A binder for this site on the reverse transcriptase zinc-binding domain-containing protein of Helianthus annuus faced a mixed chemical problem: covering a helical surface rich in aromatic and aliphatic side chains while accommodating the charged groups around it. All structures and outcomes described here were computed from models of the interface, and none was measured.

Target sequence: MLNLEIESINGMSIGFSPIRRGVPFSDCLCSRCGMGAEDPDHIFIGCLWARSIWWSILVWMRISFPVDIVNINELMVYIHKQPGSSRWKRVVYTVALATIWRLWNARNEMIFNGRFIPVSSTVDLIKEDAFLWLNNRSNIKSLSWENWGMFDISCLM

Starting minibinder, 91 residues: MKETKESVNKKIDSILEKIAKGEGDKEELFEALKKEAKKLSKLYKDDKEKQLFIKLMVIVAALILENLDDEDLVKALVSKLKKKKEKELKQ

In the starting model, Leu52, Leu56, Ile59, Val60 and Leu63 of binder helix 3 lay across target Pro40, Phe44, Leu97, Trp101 and Trp104. The following loop met target Arg90 and Arg137, and helix 4 ran past target Trp133, Trp101 and Trp104. Each mutant was built from and compared with the parent sequence, meaning the best design at that point.

With K84Y, predicted affinity for the target worsened sharply. The tyrosine in helix 4 kept the lysine's contact with target Trp101 and its hydrogen bond to Asn105, and also reached Trp104. Binder Glu88, however, lost its packing and hydrogen bond with Trp104, suggesting that the ring displaced a useful neighbour.

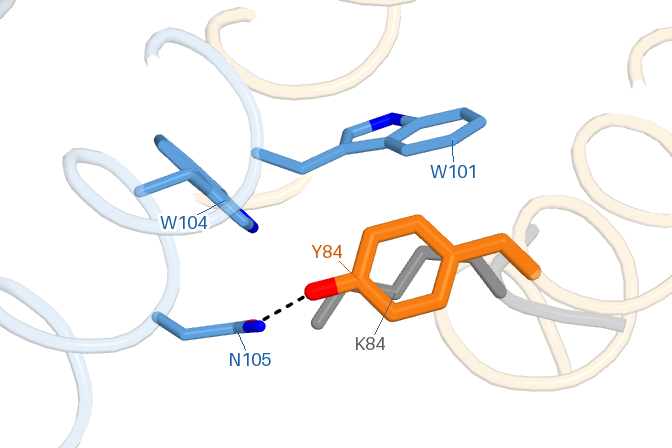
K84Y is shown with the old side chain in gray, the new one in orange, and target Trp101, Trp104 and Asn105 in blue. Each close-up shows one of several predicted models, with close polar atoms joined by dashes; some don't hold up in repeat predictions, and the text doesn't count them.

Against the parent sequence, F30H/I59L was predicted to be weaker. In helix 2, histidine lost the phenylalanine's slight contact with target Ile6. Binder Ile59 had rested against target Phe44 and Ile72, whereas leucine only grazed Leu4, Ile72 and Asn73. The binder shifted and lost contacts at target Asp39 and Pro40, but neither mutation could be blamed individually.

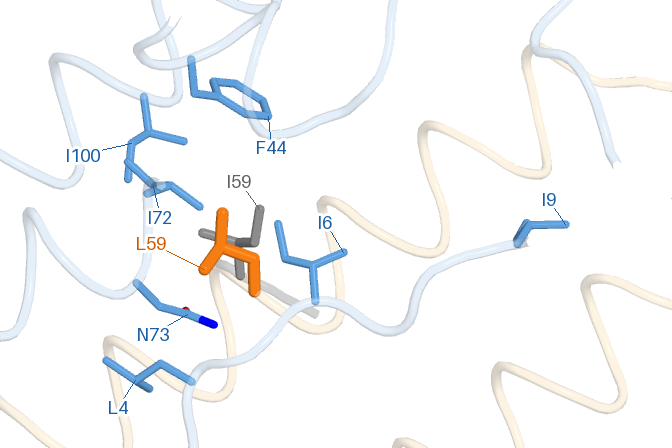
I59L is shown among target Leu4, Phe44, Ile72 and Asn73.

Carrying D70S, the binder was expected to attach far less firmly. Asp70, in the binder loop, had formed salt bridges with target Arg90 and Arg137, which a neutral serine cannot replace. The mutant could not be placed reliably on the target, so loss of charge pairing was a likely but unconfirmed cause.

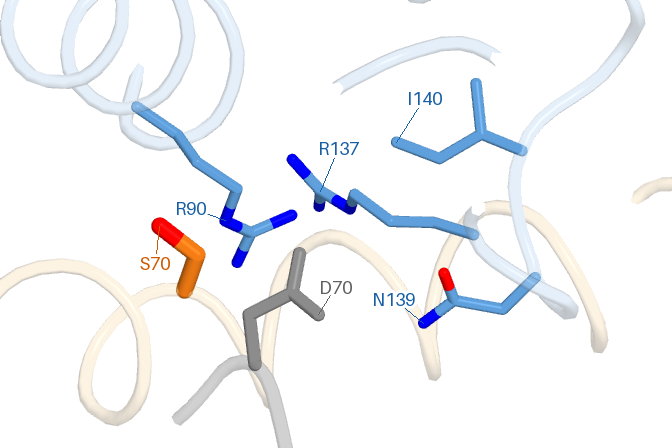
D70S, overlaid on the parent's pose, is shown with target Arg90 and Arg137.

Computed affinity after K34H stood far below that of the parent sequence. Lys34 in binder helix 2 had only brushed target Glu5, and histidine made no persistent contact. Losing a positive charge near that glutamate may have mattered, but the contacts did not explain so large a drop.

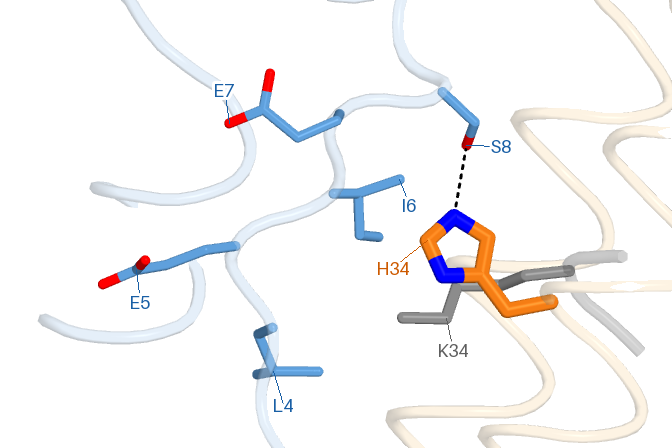
K34H is shown beside the target segment from Leu4 to Ser8.

With L77F/E88Y, predicted affinity improved, and this mutant became the parent sequence. In helix 4, Phe77 retained the leucine's contacts with target Leu97 and Trp133 and added Thr94. Binder Tyr88 lay against target Trp104 and hydrogen-bonded to Asn108, although the glutamate's hydrogen bond to Trp104 was gone. Binder Phe53 gained target Trp101, while binder Lys84 lost its bond to Asn105. Broader aromatic packing may have outweighed the lost hydrogen bonds.

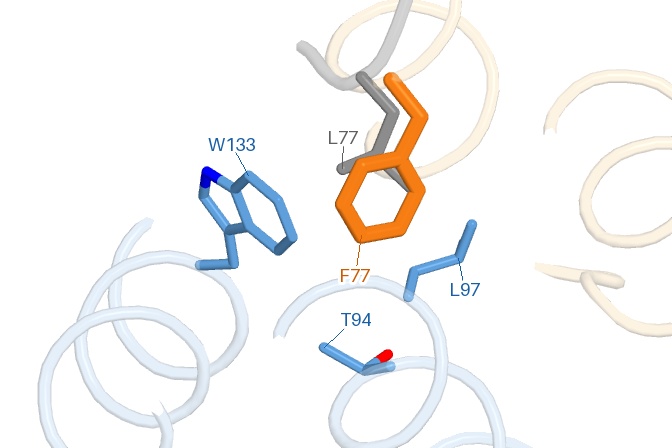
L77F is shown with target Thr94, Leu97 and Trp133.

Relative to the parent sequence, Q51R was modelled as roughly equivalent and was not kept. Gln51 in binder helix 3 had no stable partner, and arginine merely skimmed target Met12, Ser13 and Ile14. New contacts from binder Lys34 and Val58 to target Ile6 brought no evident benefit.

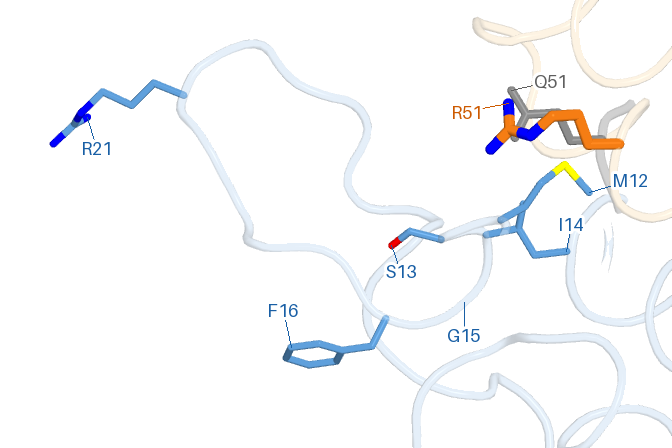
Q51R is shown near target Met12, Ser13 and Ile14.

Carrying F30Y/V60A, the binder was predicted to hold the target much less firmly. Binder Phe30 had by now settled against target Leu2 and Leu4, but the more polar tyrosine made only glancing contacts with Asn3, Leu4 and Glu5. In helix 3, Ala60 kept target Trp101 and lost Leu97. Nonpolar packing thus thinned in two places, and either could have contributed.

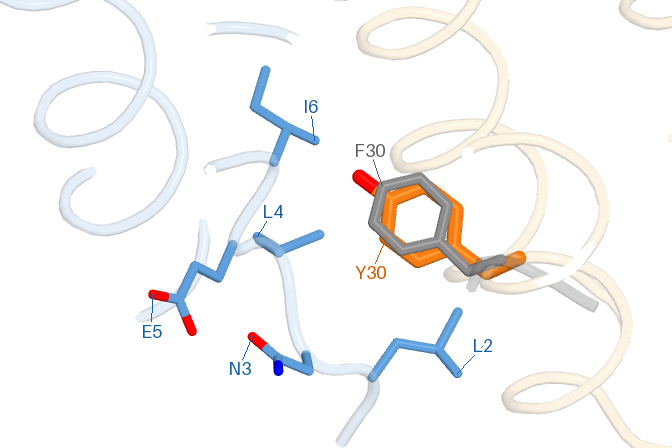
F30Y is shown along the target segment from Leu2 to Ile6.

Modelled affinity after L56Y/E66G fell below that of the parent sequence. In helix 3, Tyr56 retained target Phe44 and Trp104 but lost Trp101. Glycine gave up the glutamate's contacts with target Met1 and Leu2, including a hydrogen bond to the Leu2 backbone, and the binder moved on the target. Crowding by the ring and loosening of the helix by glycine were both plausible causes.

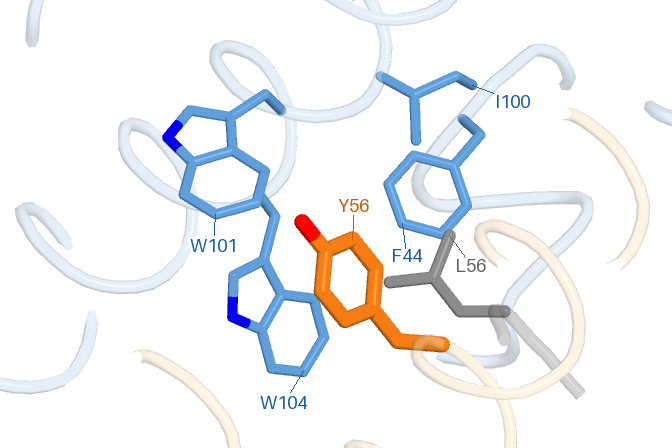
L56Y is shown among target Phe44, Ile100, Trp101 and Trp104.

With L52I, predicted affinity was essentially maintained, and the parent sequence was retained. Both isomers contacted target Pro40, Ile43 and Trp104 from helix 3, so this nonpolar patch appeared indifferent to where the side chain branched.

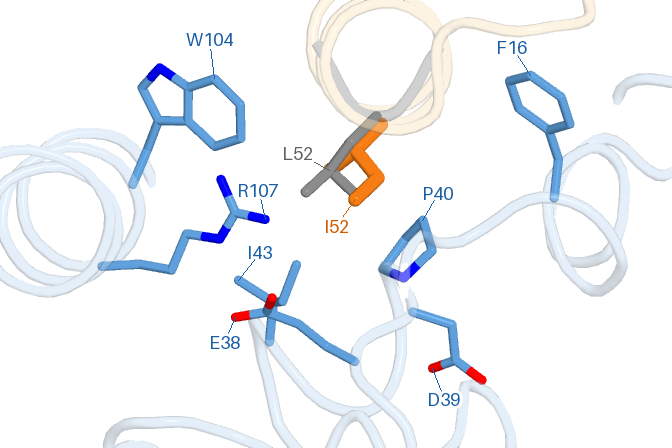
L52I is shown with target Pro40, Ile43 and Trp104.

Compared with the parent sequence, K55A was predicted to be stronger and was carried forward. The lysine in helix 3 had touched target Ile6, Ile9 and Pro40, of which alanine kept only Pro40. However, binder Ile59 gained target Phe44 and Ile100, and binder Lys38 gained target Met12. Removing a long, charged side chain from nonpolar surroundings may have let the helix seat more closely.

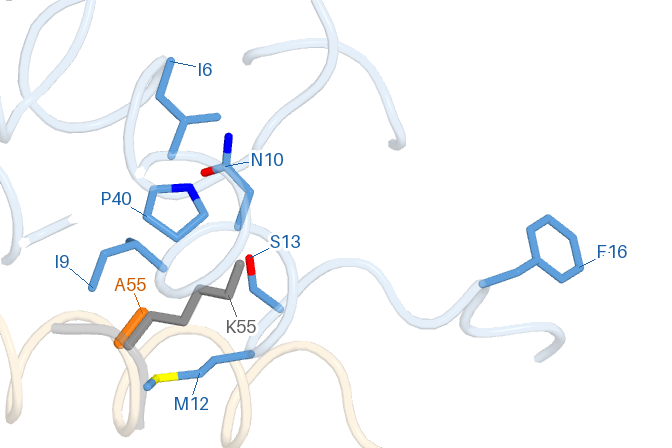
K55A is shown with target Ile6, Ile9, Phe16 and Pro40.

Carrying K34M/E66D, the binder was expected to attach far more weakly. Binder Lys34 had been donating a hydrogen bond to the backbone of target Asn3, which methionine traded for contact with Ile9. The shorter Asp66 kept the bond to the target Leu2 backbone but exchanged His80 for Met1. Helix 3 also lost contacts with target Ala96, Leu97 and Ile100. The result echoed K34H, although E66D could have shared responsibility.

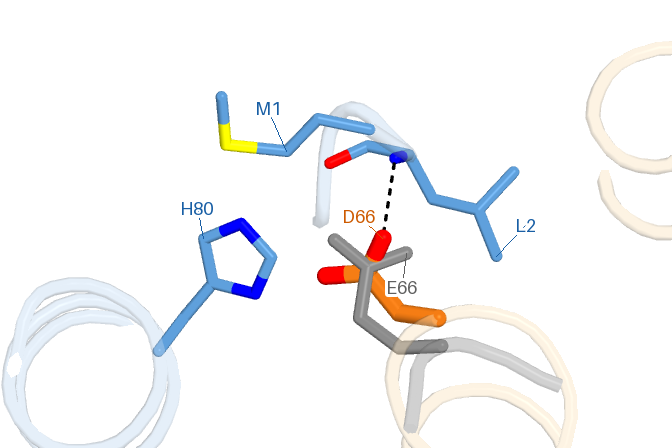
E66D is shown with target Met1, Leu2 and His80.

Predicted affinity after L56M/L63G lay far below that of the parent sequence. Binder Leu63 had nestled among target Met76, Tyr93, Ala96 and Leu97, whereas glycine scarcely reached Leu97. Binder Met56 lost target Trp101, and binder Val60 lost both Leu97 and Trp101. An emptied hydrophobic pocket was a reasonable explanation, but the two mutations were not tested separately.

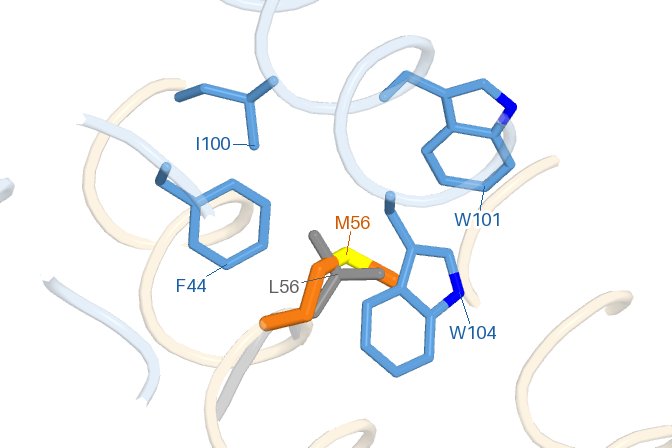
L56M is shown among target Phe44, Ile100, Trp101 and Trp104.

With V60S, computed affinity improved, and the mutation entered the parent sequence. Valine had contacted target Leu97 and Trp101. Serine gave up Leu97 but stayed against Trp101 and formed a hydrogen bond with it, which apparently outweighed some packing lost elsewhere. Tryptophan offers a polar NH within an otherwise nonpolar ring system, and a hydroxyl can pair with it, as neither valine nor the earlier alanine could.

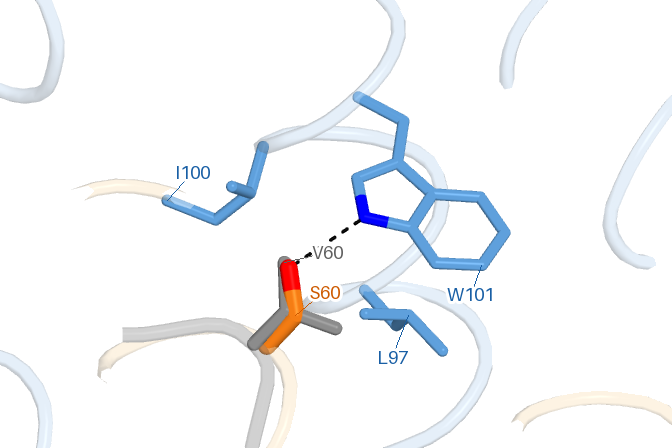
V60S is shown with target Leu97, Ile100 and Trp101.

Against the parent sequence, the reversion F77L was predicted to be about equivalent, so Phe77 stayed. Leucine lost target Thr94 but kept Leu97 and Trp133, which also gained contacts from binder Ile64 and Leu73, respectively. The ring therefore seemed dispensable here, hinting that E88Y had mattered in the earlier double mutant, though the background had since changed.

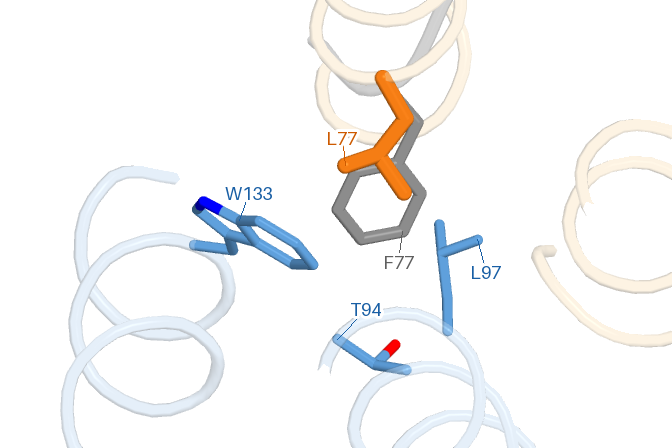
F77L is shown with target Thr94, Leu97 and Trp133.

Carrying F77H, the binder was modelled as attaching less firmly. Like leucine, histidine kept target Leu97 and Trp133 and lost Thr94, and binder Lys80 also parted from target Trp101. Since leucine had been tolerated with the same partners, the polarity of histidine was a likelier cause than its size.

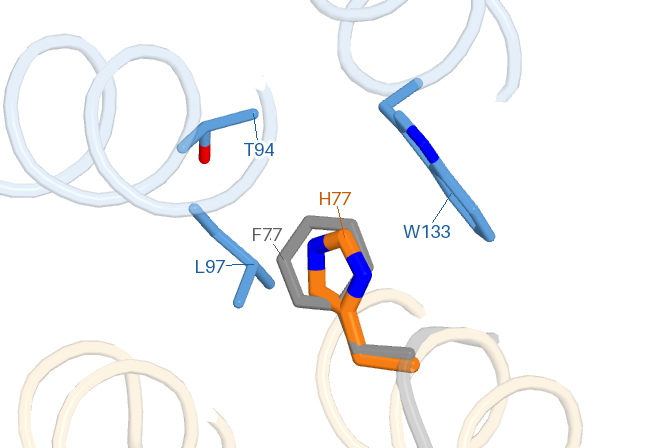
F77H is shown beside target Thr94, Leu97 and Trp133.

Expected affinity after D70Y stood below that of the parent sequence. Tyrosine still leaned on target Arg90, but the salt bridges to Arg90 and Arg137 disappeared, as did the one from binder Asp69 to Arg90. Together with D70S, this suggested that the loop needed negative charge, for which neither a small nor a large neutral residue could substitute.

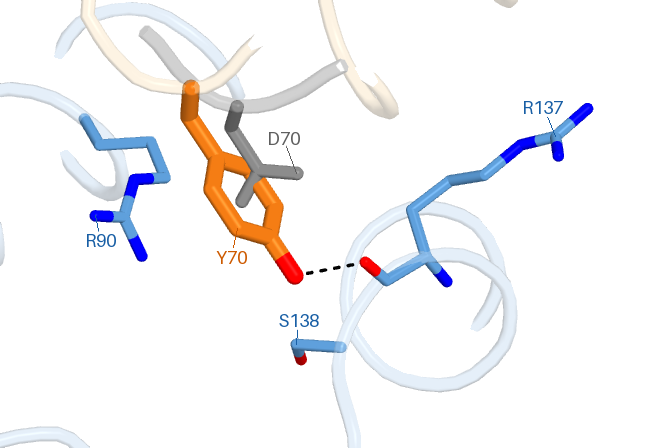
D70Y is shown with target Arg90, Arg137 and Ser138.

With N67L, predicted affinity was largely unchanged, and the mutation was not adopted. At the end of helix 3, leucine kept the asparagine's contact with target Arg90 and added Tyr93. Binder Lys48 meanwhile lost its salt bridge to target Glu38, possibly cancelling any gain.

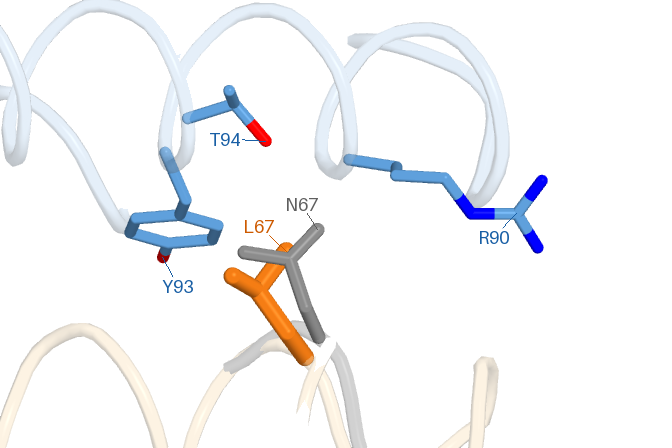
N67L is shown with target Arg90, Tyr93 and Thr94.

The best design overall was K55A/V60S/L77F/E88Y, which had a confidently modelled interface and was predicted to bind far more strongly than the starting minibinder.

Final sequence: MKETKESVNKKIDSILEKIAKGEGDKEELFEALKKEAKKLSKLYKDDKEKQLFIALMVISAALILENLDDEDLVKAFVSKLKKKKEKYLKQ

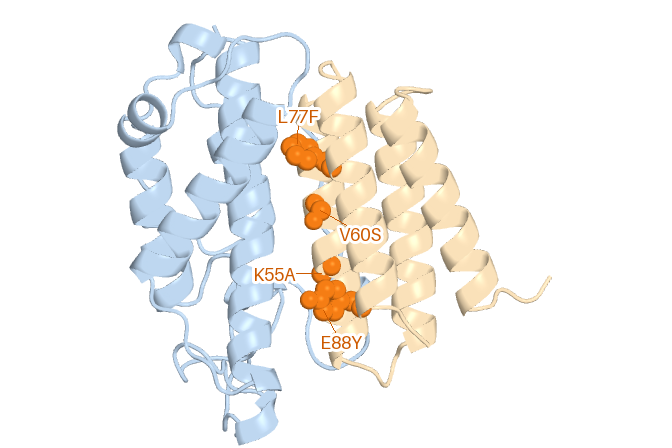
The whole complex is shown with the target in pale blue, the binder in pale orange, and the side chains of K55A/V60S/L77F/E88Y as orange spheres.

Taken together, the predictions favored a binder whose helix 3 presented a nonpolar ridge, with leucine or isoleucine at 52 plus Leu56, Ile59 and Leu63, to the target surface around Pro40, Phe44, Leu97 and Trp104. Within that ridge they preferred two small residues: alanine at 55 against target Pro40, and serine at 60 hydrogen-bonded to target Trp101. On helix 4 they favored phenylalanine or leucine at 77 against target Leu97 and Trp133, lysine at 84, and probably tyrosine at 88 by target Trp104 and Asn108. At the margins, they favored binder Asp70 paired with target Arg90 and Arg137, and binder Lys34 near the target's N-terminal segment.

The predictions argued against neutral residues at binder position 70, histidine at 34 or 77, and tyrosine at 84. On the weaker evidence of double mutants, they also disfavored glycine at 63 or 66, more polar rings in place of Phe30, and reshaping Leu56 or Ile59.